The target was a type II toxin-antitoxin system HicA family toxin.

Target sequence: MPSVPVISGQKALRTFTRAGWVYTRRHGSHMILTKPGMNTTLSIPDHKELDTGTLRSLIRKSGLTVEEFINLIY

Starting antibody Fv, numbered sequentially along each chain: VH: EVQLVQSGAEVKKPGASVKVSCKASGYTFTSSQIHWVRQAPGQGLEWIGYIQPQFSYTTYRRKFQGRVTMTADTSTSTVYMELSSLRSEDTAVYYCARSGLGLYPLDYWGQGTLVTVSS VL: DVQVTQSPSSLSASVGDRVTITCRSSQSLLLRNGKNLLSWYLHKPGKAPQLLIYEASKRASGVPDRFSGSGSGTDFTLTISSLQPEDFATYYCQQYYLQPFTFGQGTKVEIK

Structure prediction before any mutation:
């Protein structure tokens, strides 16, 4: 299985927005993203280093594979 | 009637910076993305990036990362794009353009701002 | 990055001609919901670009019905059924499926 990268919440946010996710609000320390046509929301902790289990869950909810997500990172 | 009105033409020397404005009217400013697209003489259209004004969230095409800064002033419904360390190849007409939030086409465009970089 | 390539680079035509321009994407622009995230723009010197077609086949507001778009996945076509004097311009396709958004090289439609 491809390794989930170690990145910040801000970098994760930027990566998901490349795939059409929209930053719609902030809830505490979390940045909330939605995507038109999907029921799912993503809640990204605004941490310097995002827990890899959390990131794996966000990627799965987004419909991306880990490999696809990694290819979107700037 | 949605309108995007840009600031006037600029002439700059290499190494300088330019800041172009784009004033929006006729819609809810914070419900959209404002993109910047340029066209160098004899060339096609090149996407630079966008800003989501509500959160001042920005994303830039990699080649511009580190040289471009986009800001928004929601009180005046105005977006600014600043491009630094100008080179002669940055000579172009710069357009702002609106999209919906997410993956949407560029439905309304500003009139364009010519930026000329010459010694 | 997703590349889109237009053909032809230029063409000469007369008023009343049927004009066809193609756009090919390096990867599919088709979302699971059936939408193709490709747009077409008209651009005249000294003017802002104008959105003509979005989602591959939908006309933008105020665009005459002589403009139509078709295609899906990687291959797309803009058709002008009967060219008018105001249609001599450069046409661009654009993918907005994945950032960075990218434009085709443009197709210049000139009077014969």
């Amino acid at each position: 299985m491809p390794s989930v990268p170690v990145i910040s919440g801000q970098k994760a946010l930027r990566t998901f927005t490349r795939a059409g996710w929209v930053y719609t609000r902030r809830h505490g320390s979390h940045m909330i993203l939605t995507k038109p046509g999907m029921n799912t929301t993503l809640s990204i902790p605004d941490h310097k280093e995002l827990d890899t289990g959390t990131l794996r869950s966000l990627i799965r909810k987004s419909g991306l594979t880990v490999e696809e997500f990694i290819n979107l990172i700037y | 009637e949605v309108q995007l009105v840009q600031s006037g033409a600029e002439v700059k020397k290499p190494g300088a910076s330019v800041k172009v404005s784009c004033k929006a009217s006729g819609y809810t400013f914070t419900s959209s993305q404002i993109h910047w697209v340029r066209q160098a003489p004899g060339q096609g259209l090149e996407w630079i990036g966008y800003i989501q004004p509500q959160f001042s969230y920005t994303t830039y095409r990699r080649k511009f990362q580190g040289r471009v800064t986009m800001t928004a002033d929601t009180s005046t419904s105005t977006v600014y794009m600043e491009l630094s360390s100008l080179r002669s190849e940055d000579t172009a007409v710069y357009y702002c353009a609106r999209s919906g939030l997410g993956l949407y086409p560029l439905d309304y465009w500003g009139q364009g701002t010519l930026v000329t970089v010459s010694s | 990055d997703v590349q889109v390539t237009q053909s032809p680079s230029s063409l000469s035509a007369s008023v009343g001609d049927r004009v066809t321009i193609t756009c090919r994407s390096s990867q599919s622009l088709l979302l699971r919901n059936g939408k193709n995230l490709l747009s077409w723009y008209l651009h005249k010197p000294g003017k802002a670009p104008q959105l003509l077609i979005y989602e591959a086949s939908k006309r933008a507001s105020g665009v005459p019905d002589r403009f139509s778009g078709s295609g899906s996945g990687t291959d797309f076509t803009l058709t002008i059924s009967s060219l008018q004097p105001e249609d001599f311009a450069t046409y661009y396709c654009q993918q907005y499926y994945l950032q960075p958004f990218t434009f085709g090289q443009g197709t210049k439609v000139e009077i014969k």

Every structure and binding outcome here is a prediction from a modeled interface, not a measurement.

The first trial made two swaps: heavy tyrosine 50 to valine and heavy leucine 103 to phenylalanine. The predicted outcome was a steep decline in binding. Heavy Tyr50 in CDR-H2 had grazed target Thr17, and heavy Leu103 in CDR-H3 had rested on target Gly20. The variant could not be placed reliably, and the starting design remained the incumbent.

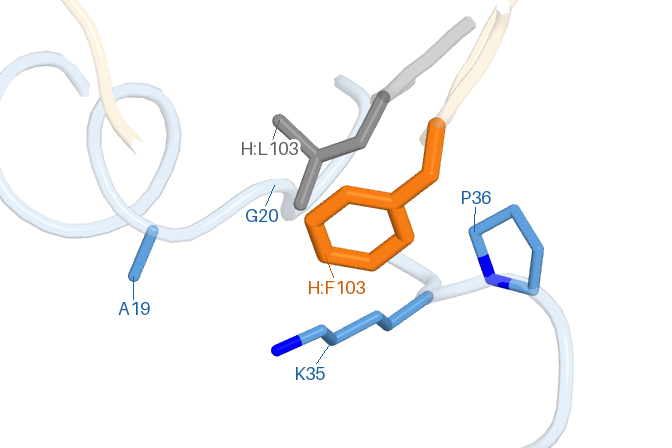
Heavy leucine 103 (gray) to phenylalanine (orange), overlaid on the earlier pose, with target Gly20 and Pro36 in blue. Each close-up shows one of several predicted models, with close polar atoms joined by dashes; the text follows the consensus of the predictions, so the two can differ.

Changing heavy tyrosine 50 to histidine, heavy leucine 101 to methionine and heavy glycine 102 to serine sharply lowered predicted affinity. Heavy Leu101 had made a hydrophobic contact with target Val22, with heavy Gly102 close by. A more flexible methionine may have fitted less well, but no trustworthy pose emerged to show it.

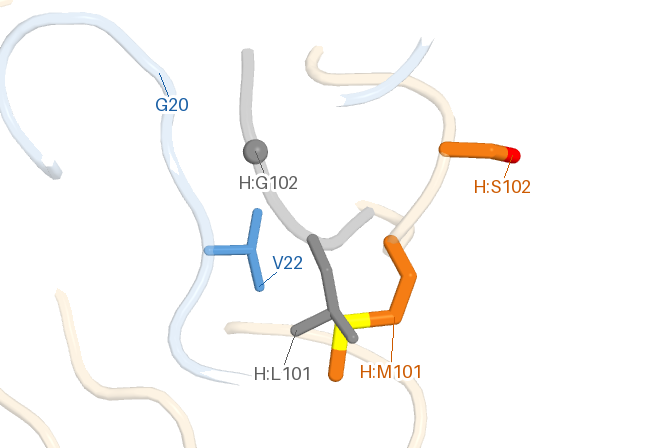
Heavy leucine 101 to methionine and glycine 102 to serine, overlaid on the earlier pose near target Gly20 and Val22.

The variant with heavy leucine 103 to tyrosine, light leucine 98 to valine and light proline 100 to isoleucine was predicted to engage far less strongly than the incumbent. In CDR-L3, light Leu98 had leaned on target Leu72, and light Pro100 had brushed target Tyr74. Losing the proline may have loosened that loop, though the new binding position was uncertain.

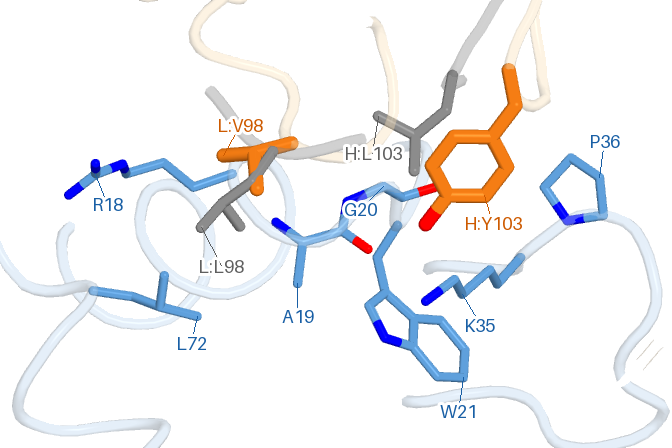
Heavy leucine 103 to tyrosine and light leucine 98 to valine, overlaid on the earlier pose near target Gly20 and Leu72.

Together, heavy phenylalanine 55 to proline, heavy glycine 102 to lysine and light asparagine 33 to glutamine were highly favorable for predicted binding. Heavy Pro55 covered the same target strand as the phenylalanine, Tyr23 to Arg25, perhaps while stiffening CDR-H2. The longer light Gln33 in CDR-L1 reached target Met38, whereas heavy Lys102 only skimmed target Pro36.

The whole pose shifted too. Heavy Tyr57 gained target Tyr23 and light Leu31 gained target Lys35 and Gly37, while heavy Leu103 left target Gly20 and light Leu98 left target Leu72. No single swap could take the credit, and all three passed into the new incumbent.

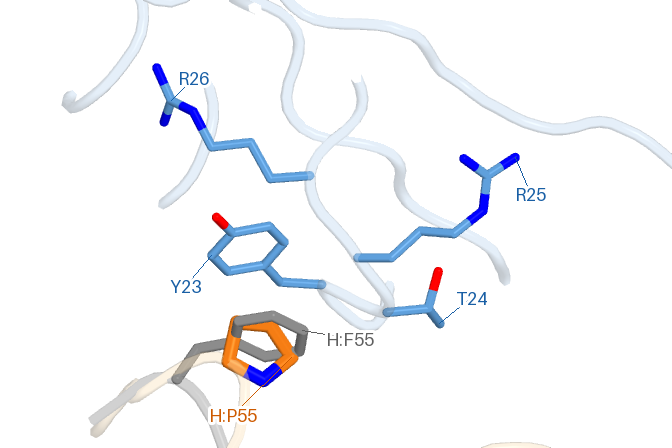
Heavy phenylalanine 55 to proline, beside target Tyr23, Thr24 and Arg25.

With heavy glutamine 33 to valine, light lysine 35 to threonine and light glutamine 99 to glutamate, the modeled interface was much worse than the incumbent's. Light Gln99 had hydrogen-bonded to the backbone of target Thr17 and Arg18. Glutamate's side chain cannot donate a hydrogen bond, a possible cause that stayed unconfirmed without a dependable pose.

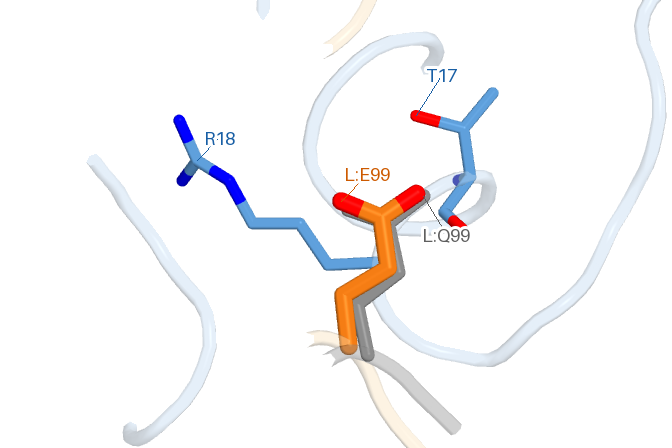
Light glutamine 99 to glutamate, beside target Thr17 and Arg18.

After swapping heavy glutamine 33 to leucine, heavy glutamine 52 to tryptophan and light leucine 98 to isoleucine, the antibody ended up a far weaker predicted binder. Heavy Gln52 had hydrogen-bonded to the backbone of target Tyr23, and light Leu98 had sat against target Ala19. Bulky tryptophan may have disrupted that bond, but the model settled on no clear arrangement.

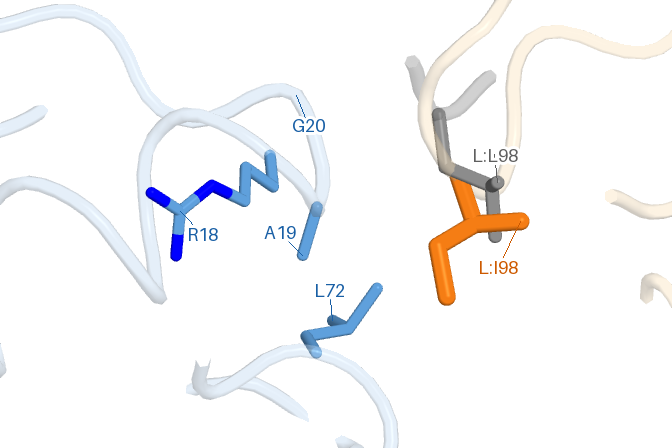
Light leucine 98 to isoleucine, near target Ala19 and Leu72.

The next trial changed heavy proline 55 to phenylalanine and light leucine 31 to tyrosine. The result was a large drop in predicted binding. Light Tyr31 added hydrogen bonds to target Trp21 and the backbone of target Ser62, but gave up target Gly37. Heavy Phe55 still covered its strand, yet heavy Gln52 lost its bond to target Tyr23. The new bonds apparently did not make up for the losses.

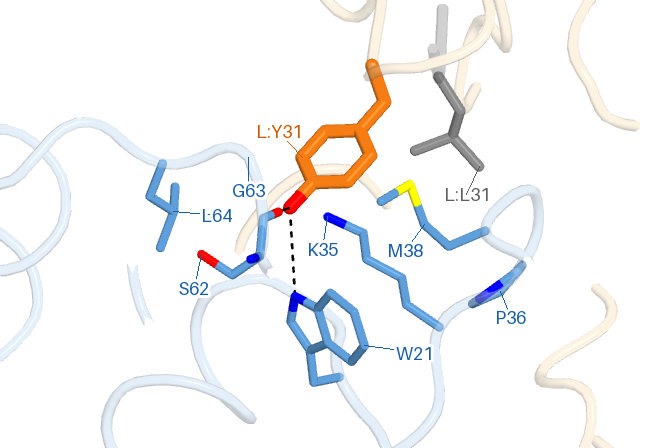
Light leucine 31 to tyrosine, among target Trp21, Lys35, Met38 and Ser62.

Swapping heavy tyrosine 50 to phenylalanine, heavy tyrosine 104 to phenylalanine and light tyrosine 97 to arginine greatly reduced computed affinity. Light Arg97 formed a salt bridge with target Glu68 in place of a backbone hydrogen bond to target Lys35. Heavy Tyr104 had lain against target Val22 and Pro36, but neither new phenylalanine held a lasting contact.

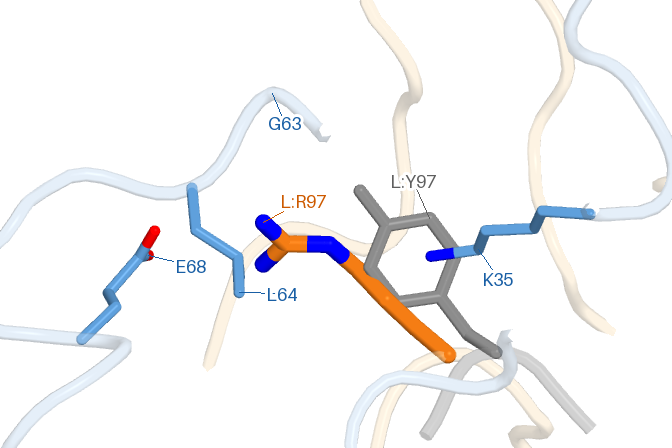
Light tyrosine 97 to arginine, with target Lys35 and Glu68.

The variant carrying heavy proline 55 to glutamine, light glutamine 33 to alanine and light leucine 98 to valine bound much less strongly than the incumbent in the model. Light Ala33 fell short of target Met38, and light Val98 only grazed target Ala19. Heavy Gln55 hydrogen-bonded to target Tyr23, but heavy Gln52 again lost its own bond there, hinting that the proline helped position it.

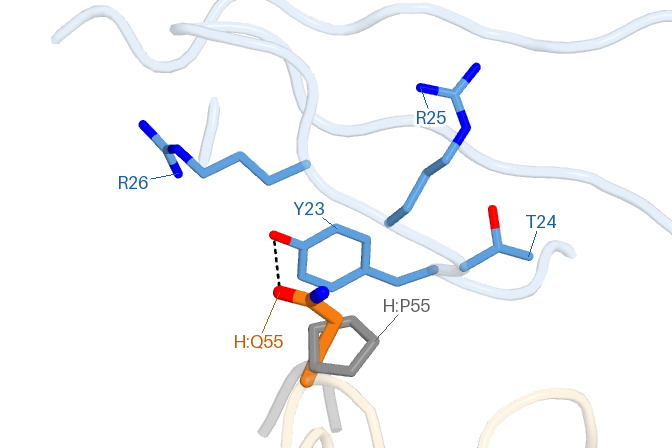
Heavy proline 55 to glutamine, beside target Tyr23 and Arg25.

Heavy tyrosine 57 to tryptophan, heavy leucine 103 to asparagine and light leucine 31 to threonine were jointly favorable for predicted binding, and became part of the incumbent. Heavy Trp57 kept the packing on target Leu13, Arg14, Thr17 and Tyr23, without tyrosine's hydrogen bond to Thr17. Heavy Asn103 reached target Val22 and Pro36, although heavy Tyr104 let go of the latter. Small, polar light Thr31 hydrogen-bonded to the backbone of target Gly37, while light Gln33 and Leu37 gained contacts along the same target loop.

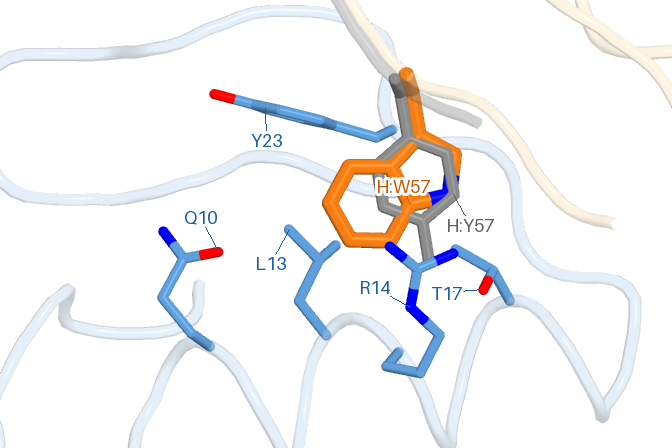
Heavy tyrosine 57 to tryptophan, with target Leu13, Arg14, Thr17 and Tyr23.

For heavy glutamine 33 to tyrosine, light tyrosine 97 to tryptophan and light leucine 98 to glutamate, the computed interface was far poorer than the incumbent's. No convincing pose was found. Glutamate put a charge where leucine had met nonpolar target Ala19, and tryptophan may have disturbed the backbone bond to target Lys35.

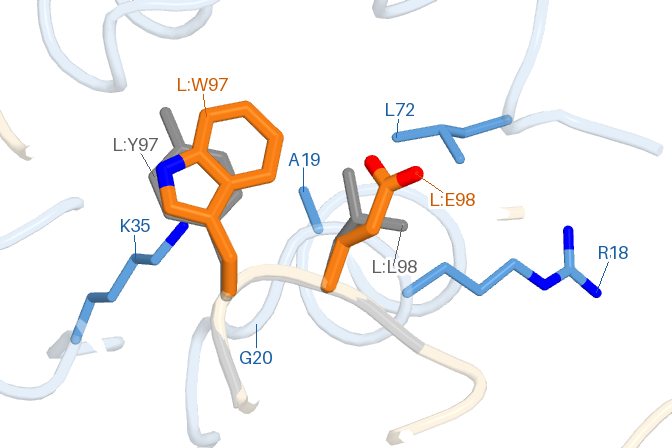
Light tyrosine 97 to tryptophan and leucine 98 to glutamate, overlaid on the earlier pose near target Ala19 and Lys35.

With heavy tyrosine 50 to arginine, heavy threonine 59 to serine and light threonine 31 to isoleucine swapped in, predicted binding ended up much weaker. The two heavy residues had touched the target only lightly. Isoleucine lacks the hydroxyl that presumably bonded light Thr31 to target Gly37, but the pose was too uncertain to assign blame.

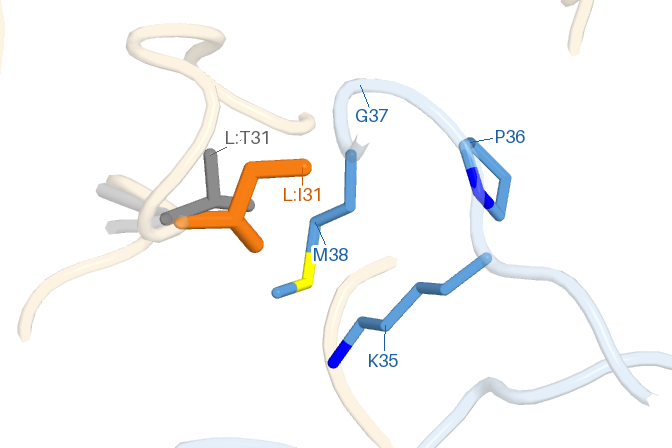
Light threonine 31 to isoleucine, overlaid on the earlier pose near target Gly37 and Met38.

Another trial changed heavy proline 55 to serine, light arginine 32 to tryptophan and light tyrosine 97 to arginine. The predicted outcome was a severe decline. The swaps replaced residues holding the target's Tyr23 strand, Arg60 backbone and Lys35, respectively. Without a credible pose, the new contacts were unknown.

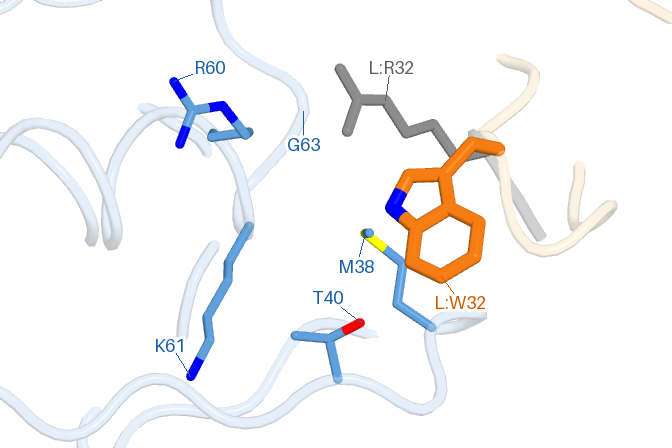
Light arginine 32 to tryptophan, overlaid on the earlier pose near target Met38, Arg60 and Lys61.

Changing heavy tryptophan 57 to tyrosine, light leucine 37 to tryptophan and light tyrosine 97 to phenylalanine lowered predicted affinity. Heavy Tyr57 recovered its bond to target Thr17, and light Trp37 spread from target Pro36 onto Gly37. However, light Phe97 lacked the bond to target Lys35, light Thr31 lost target Gly37 and Met38, and light Gln33 lost its packing on target Asn39. The added bulk may have pushed CDR-L1 away.

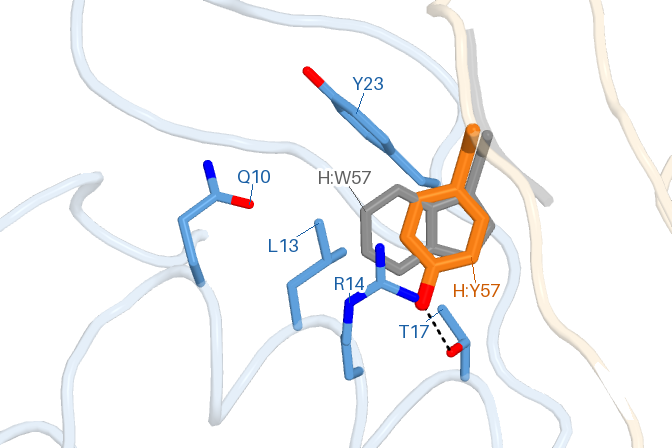
Heavy tryptophan 57 to tyrosine, with target Leu13, Arg14, Thr17 and Tyr23.

The variant with heavy tryptophan 57 to phenylalanine and light glutamine 33 to asparagine was predicted to engage more strongly than the incumbent, and replaced it. Heavy Phe57 covered the same patch with a smaller ring. Light Asn33 stayed against target Met38 and Asn39, now bonding to the latter's backbone, while heavy Asn103 lost target Pro36. These modest changes did not clearly explain the gain.

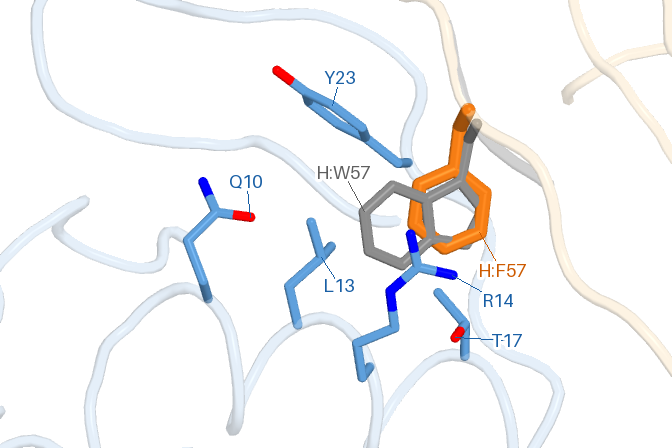
Heavy tryptophan 57 to phenylalanine, with target Leu13, Arg14, Thr17 and Tyr23.

Heavy glutamine 33 to leucine, heavy phenylalanine 57 to aspartate and light asparagine 33 to methionine were together very unfavorable for predicted binding. Aspartate removed the ring that had lain against the target helix, and methionine removed an amide suited to bonding with target Asn39. Either could have mattered, but the variant had no reliable placement.

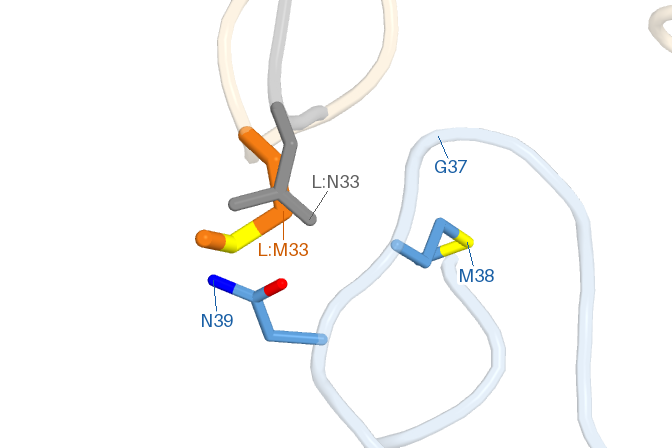
Light asparagine 33 to methionine, near target Gly37, Met38 and Asn39.

The best design was therefore the incumbent from the fifteenth trial, predicted to bind far better than the start. It carried heavy Pro55, Phe57, Lys102 and Asn103 and light Thr31, with light position 33 back at its original asparagine.

Final sequence: VH: EVQLVQSGAEVKKPGASVKVSCKASGYTFTSSQIHWVRQAPGQGLEWIGYIQPQPSFTTYRRKFQGRVTMTADTSTSTVYMELSSLRSEDTAVYYCARSGLKNYPLDYWGQGTLVTVSS VL: DVQVTQSPSSLSASVGDRVTITCRSSQSLLTRNGKNLLSWYLHKPGKAPQLLIYEASKRASGVPDRFSGSGSGTDFTLTISSLQPEDFATYYCQQYYLQPFTFGQGTKVEIK

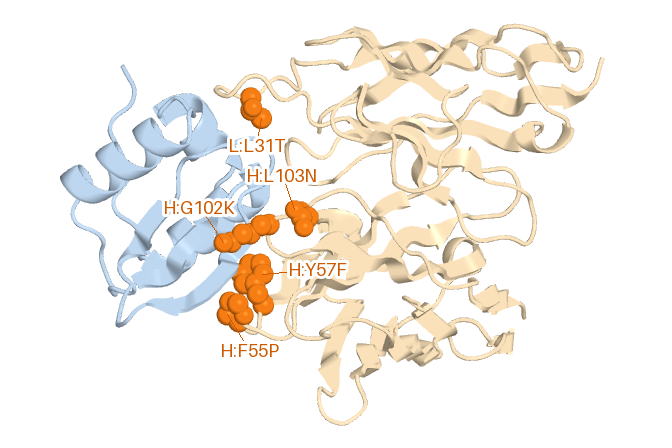
The final complex, with the target pale blue, the binder pale orange and side chains that differ from the start as orange spheres.

On the heavy chain, the predictions favored an aromatic ring at 57 against target Leu13, Arg14, Thr17 and Tyr23, with no hydroxyl needed. They also favored heavy Pro55 on the target strand, heavy Gln52 bonding to its backbone, and heavy Leu101 and Tyr104 covering target Val22 and Pro36.

On the light chain, they favored small polar side chains at 31 and 33 bonding to the backbone of the target's Gly37 to Asn39 loop. Light Arg32, Tyr97 and Gln99 supplied further hydrogen bonds, and light Leu98 a nonpolar contact with target Ala19. Since swaps always came in groups, the cautions are tentative: avoid large rings at light 31, 32 and 37, acids at heavy 57 or light 98 and 99, and replacing heavy Gln33, heavy Tyr50 or light Tyr97.